The target is an acylphosphatase from Myxococcia.

Target sequence: MRRIHAIVSGRVQGVSYRASTASEARRLGVTGWVRNLPDGRVELEAEGPDDQIAALVTWCHAGPPSAQVSGVAIEEREVTGKDTAFSVTR

Starting nanobody, numbered sequentially along the chain: QVKLQESGGGLVQPGGSLRLSCASSVPVSSIQFMGWYRQAPGKQRELVAGIRKDGSTNYADSVKGRFTISRDDAKNTVFLQMNSLTTEDTAVYYCNAFYVTPSSIRTYWGQGTQVTVSS

The predicted pose of the binder on its target:
Amino acid sequence: MRRIHAIVSGRVQGVSYRASTASEARRLGVTGWVRNLPDGRVELEAEGPDDQIAALVTWCHAGPPSAQVSGVAIEEREVTGKDTAFSVTR
Amino acid sequence: QVKLQESGGGLVQPGGSLRLSCASSVPVSSIQFMGWYRQAPGKQRELVAGIRKDGSTNYADSVKGRFTISRDDAKNTVFLQMNSLTTEDTAVYYCNAFYVTPSSIRTYWGQGTQVTVSS
């Protein structure tokens, strides 16, 4: 089990990035959350098995078809076990 | 920890071709995702092409059919073949890697290589 915090930069708001991220995370069985930041970036935390976390973050580099990702910045966090689903927040 | 070294940039005429290389300090077959990004002056950086650990690829619409990303496990290198270049392809090109180990989950960037398309 791993937990990551990610900041996704680029043209990533207004392109269904949050909804698509949540859909991909649920398909992979990953818990956590995704939200838009005021500065135009997308922030997420994701917790799950190593392979599923790696798959989700790999997906984040491309995103949905309308997105133009300029980078994905990642930090590892401690596993909390507190997320029961993957939600779009704020 | 992961060092990425780009090469192959330069000056080329419109319609020409270049091949970029990204040499990795770790086996490229073990990297979850490698991508080429580019940044033109005054523009936001964008993903141009990516290759996943399983070999599947993706491309920006602006380069589909002209650019090809590939991986050579023996040379420990990822390539970007760029054909039919236009002045709109002028940018600094960056190699990027998403690498996962038991002790680390991180992205890494190369220093960049300049591509200039000009007559």

All structures and binding outcomes here are computed predictions, not assay results.

Q: What does R106K, in the nanobody's CDR3, do to the starting design?

A: It is predicted to be helpful, so K106 is carried forward into the reference, the best design so far. Neither arginine nor lysine keeps a steady contact with the target here, and both are positively charged. The neighboring I105 does gain a contact with the target's R2, so the benefit may be indirect, perhaps a small shift in the loop.

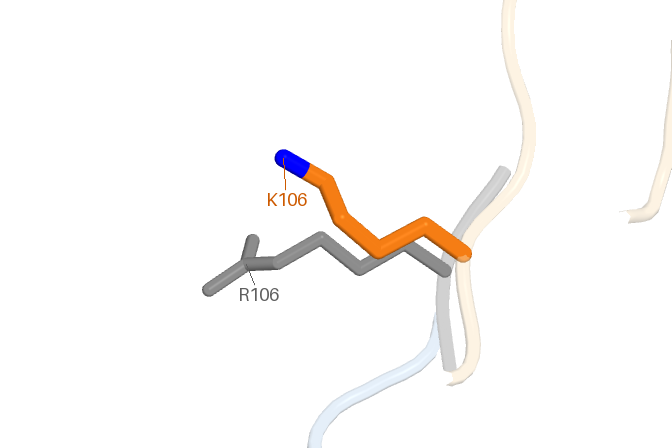
R106K, with no target residue near enough to draw; close-ups show the old side chain in gray, the new one in orange and target residues in blue. In every panel, a dashed line is a polar contact in that particular model; the discussion ignores those that don't recur across predictions.

Q: How does F98K, also in CDR3, fare?

A: It scores far below the reference. F98 lies against the target's helix at A54, V57, T58 and H61 and reaches I74 on a strand. With lysine, the nanobody can no longer be placed reliably. A flexible, charged chain is probably a poor substitute for a ring on this largely nonpolar patch.

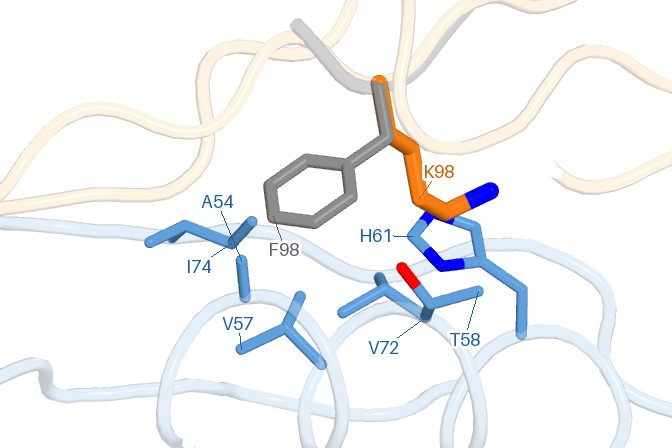
F98K laid onto the earlier design's pose, with the target's A54, V57, T58, H61, V72 and I74.

Q: What about F33Q in CDR1?

A: This mutation is predicted to be very harmful. F33 rests on T58 and H61 of the same target helix, and the glutamine variant has no dependable binding arrangement. The ring's broad, flat surface likely supplies packing that a polar amide cannot.

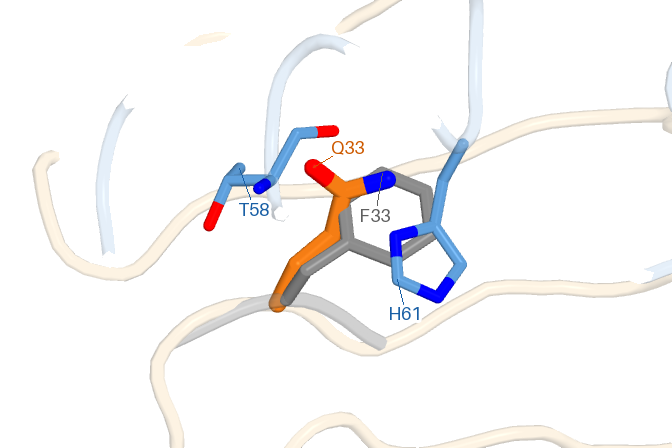
F33Q laid onto the earlier design's pose, with the target's T58 and H61.

Q: What happens with T101E in CDR3?

A: The variant is far inferior by the score. Both threonine and glutamate hydrogen bond to the target's R2 through the backbone, so the new negative charge adds no salt bridge. Elsewhere, F98 loses touch with the target's T58. That may signal a disturbed loop, but the contacts hardly explain so large a drop.

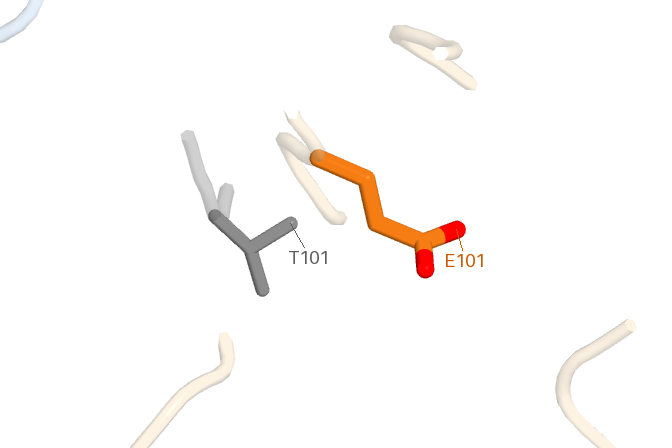
T101E, with no target residue close enough to be drawn.

Q: And P102Q, one position along?

A: It scores far below the reference. P102 also makes a backbone hydrogen bond to the target's R2, and with glutamine the modelled complex becomes uncertain. Proline restricts the backbone, so it may hold this stretch of CDR3 in a shape that suits the target.

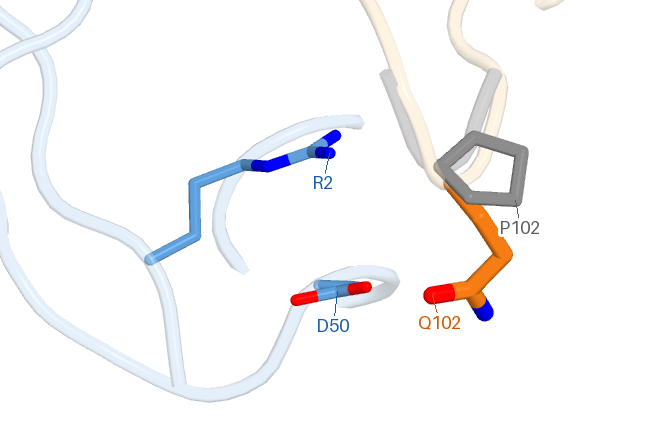
P102Q beside the target's R2 and D50.

Q: How does F98L compare with the reference?

A: It is far inferior by the score. The phenylalanine's contacts across the target's helix and I74 give way to a complex with no trustworthy placement. Leucine is nonpolar too, which suggests that this site also needs the size or flat shape of the ring.

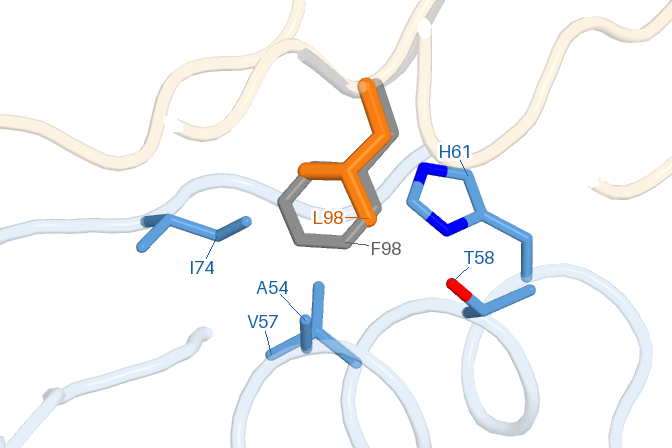
F98L among the target's A54, V57, T58, H61 and I74.

Q: What is the effect of Q32M in CDR1?

A: The mutation is predicted to be very harmful. Q32 sits against the target's A54, while the methionine variant finds no convincing fit. The two side chains are similar in length, so the loss of the amide and its capacity for hydrogen bonding is a plausible cause.

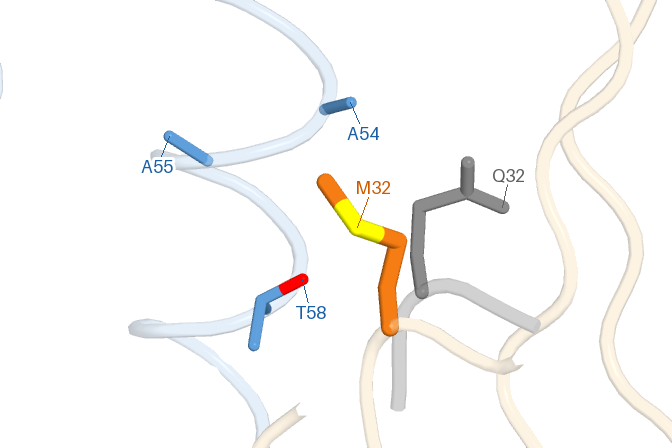
Q32M near the target's A54, A55 and T58.

Q: Where does S103R, in CDR3, leave the design?

A: It is predicted to be harmless but no improvement, and the reference stays. Serine only brushes the target's R2, and arginine only brushes R2 and E76. Arginine could in principle pair with that glutamate, but no firm interaction appears.

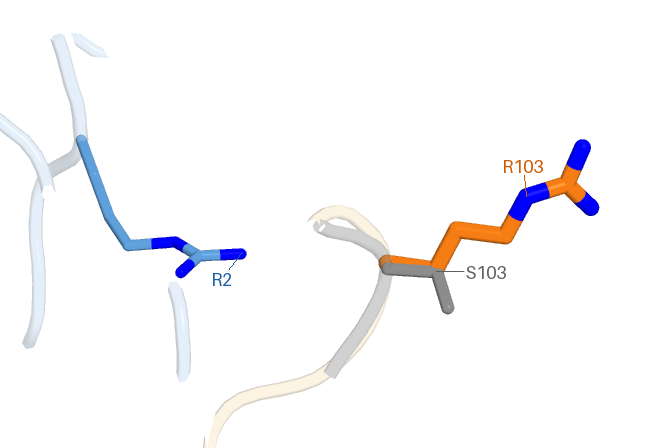
S103R near the target's R2.

Q: What does F98D do?

A: It scores far below the reference. As with lysine and leucine, the variant lacks a reliable position on the target. Aspartate is short and charged, so it probably cannot cover the surface from the target's A54 to I74, and burying it would mean giving up favorable contact with water.

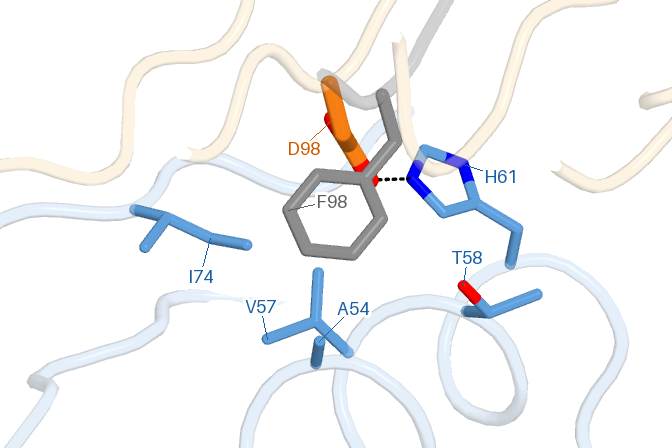
F98D with the target's A54, V57, T58, H61 and I74.

Q: How does R52K, in CDR2, turn out?

A: It is superior by the score, and the new reference carries both K52 and K106. Arginine and lysine each lean on the target's T58, and the positive charge is preserved. The slimmer lysine may fit more easily beside the helix, though the unchanged contacts do not reveal the reason.

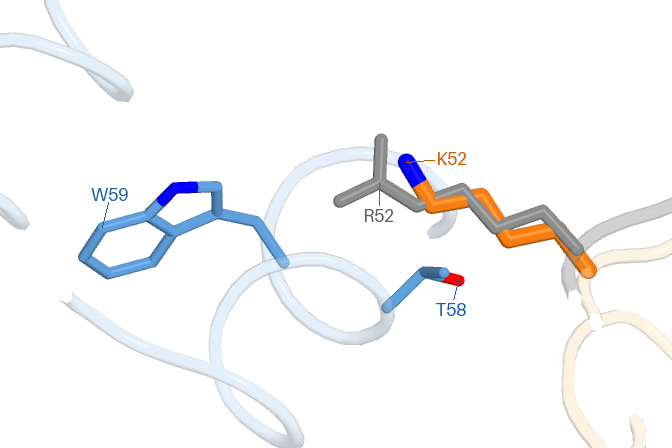
R52K beside the target's T58 and W59.

Q: What comes of N58I, also in the nanobody's CDR2?

A: It scores about level with the reference and is not kept. Asparagine only grazes the target's A62, whereas isoleucine settles against it, a natural nonpolar pairing. However, F98 loses its contact with the target's T58, and the two changes may cancel.

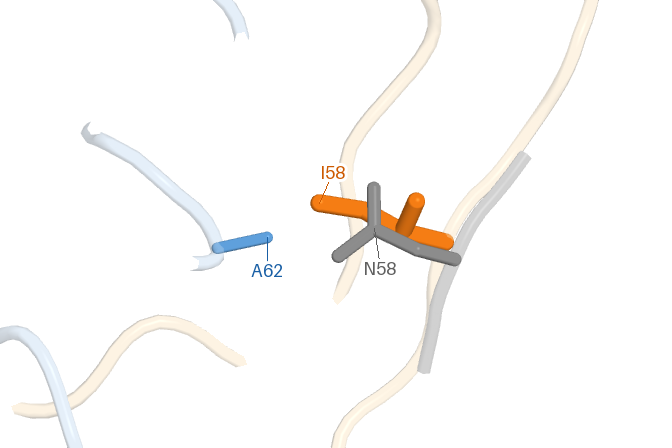
N58I next to the target's A62.

Q: What does P102Q do now that the reference includes K52?

A: Again it is predicted to be very harmful. This time Q102 retains the backbone hydrogen bond to the target's R2, while the nanobody's T107 loses contact with the target's I74. That bond alone is evidently not enough, which fits the idea that proline helps shape the loop.

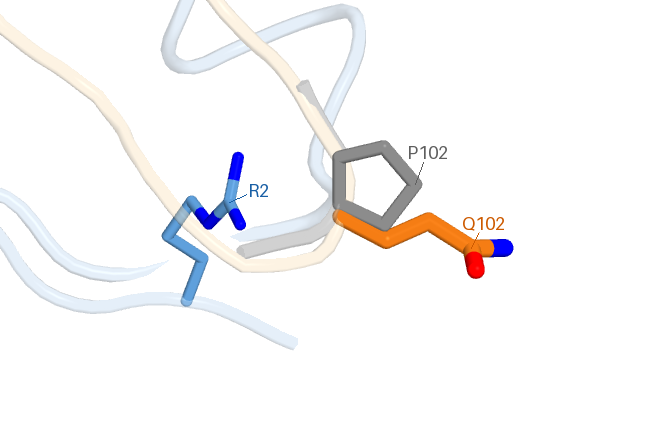
P102Q with the target's R2.

Q: And F98L on this same reference?

A: It remains far inferior by the score. Here F98 touches the target's A54, V57, T58 and I74, but leucine keeps only V57. The nanobody's L47 picks up the target's H61, and its I105 loses the target's E76. The shrunken footprint suggests that leucine cannot bridge helix and strand as the ring does.

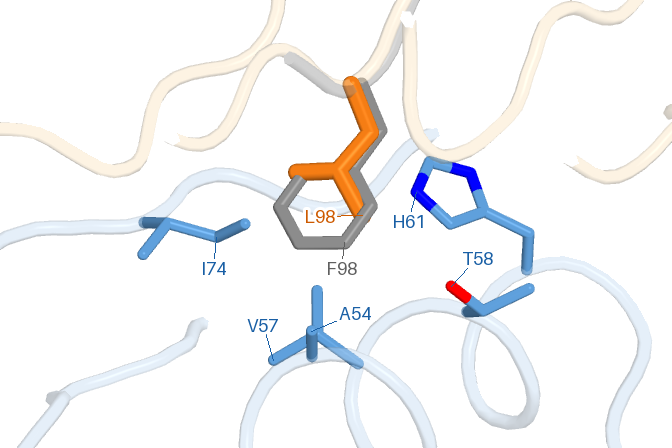
F98L set against the target's A54, V57, T58, H61 and I74.

Q: What is the result of T107D in CDR3?

A: It scores far above the reference, and D107 joins K52 and K106. Threonine hydrogen bonds to the backbone of the target's V72 and touches I74. Aspartate instead rests against the target's H61 and hydrogen bonds to it. A carboxylate is a good partner for histidine, which probably contributes to the gain.

Other contacts may help as well: the nanobody's framework residue E46 gains a hydrogen bond to the target's Q68, and I105 now covers the target's I74.

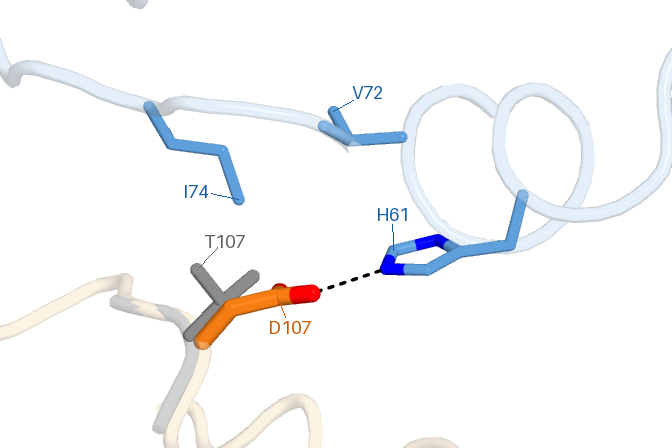
T107D with the target's H61, V72 and I74.

Q: How does S103M fare?

A: It is predicted to be harmless, with no real gain, so serine stays. Both side chains make only glancing contact with the target's R2 and E76. These charged neighbors seem to offer methionine little nonpolar surface to use.

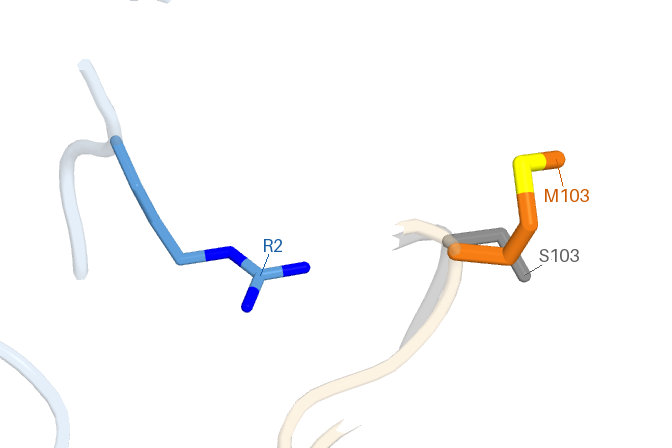
S103M near the target's R2.

Q: What about S103L?

A: It scores about the same as the reference and is not adopted. Like serine, leucine just skims the target's R2 and E76. With arginine and methionine also making little difference, position 103 appears to lie at the tolerant edge of the interface.

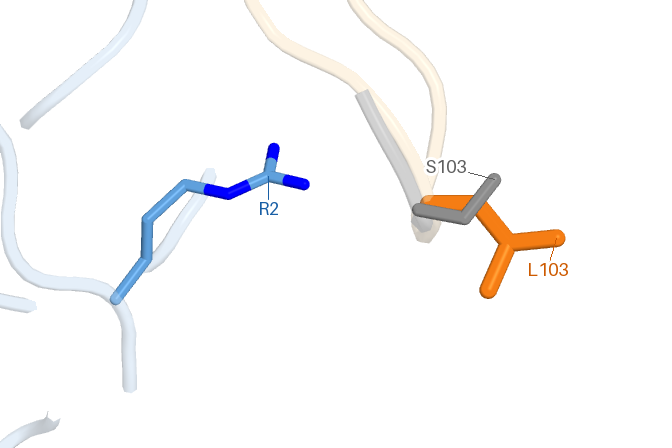
S103L near the target's R2.

The best design overall combines R52K, R106K and T107D. It scores far above the starting nanobody, and its interface is predicted with confidence.

Final sequence: QVKLQESGGGLVQPGGSLRLSCASSVPVSSIQFMGWYRQAPGKQRELVAGIKKDGSTNYADSVKGRFTISRDDAKNTVFLQMNSLTTEDTAVYYCNAFYVTPSSIKDYWGQGTQVTVSS

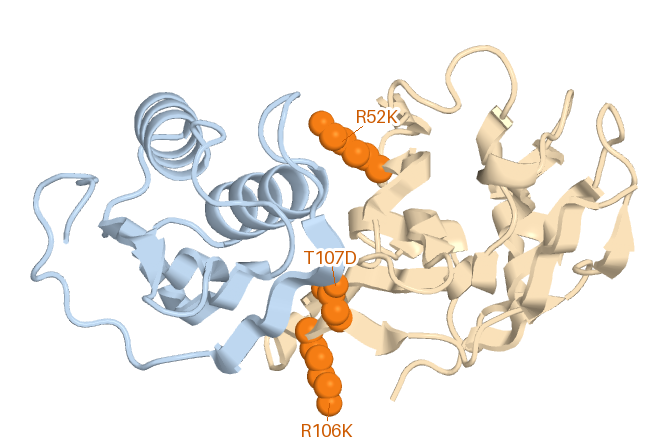
The whole final complex, with the target in pale blue, the nanobody in pale orange and the side chains that differ from the start as orange spheres.

Against this target, the predictions favor aromatic cover for the helix running through A54, V57, T58 and H61. The nanobody's F98 spans that surface and reaches the target's I74, while F33 lies on T58 and H61. Polar partners complete the patch: in the final model, the nanobody's Q32 hydrogen bonds to the target's T58 and its D107 to the target's H61. Lysine is preferred to arginine at nanobody positions 52 and 106, for reasons the contacts leave unclear.

At the target's R2, the predictions favor keeping T101 and P102, which bind through their backbones, with the nonpolar I105 lying across the target's R2, I4, I74 and E76. The nanobody's framework also takes part, with R45 and L47 hydrogen bonding to the target's backbone at S70 and V69, respectively, and E46 to Q68. No round changes I105 or these framework residues, so their preferences are untested.

The predictions argue against replacing F98 with a charged or smaller aliphatic side chain, putting glutamine at 33 or 102, methionine at 32, or glutamate at 101. Nanobody positions 58 and 103 tolerate the mutations tried, but extra bulk there brings no predicted gain in binding.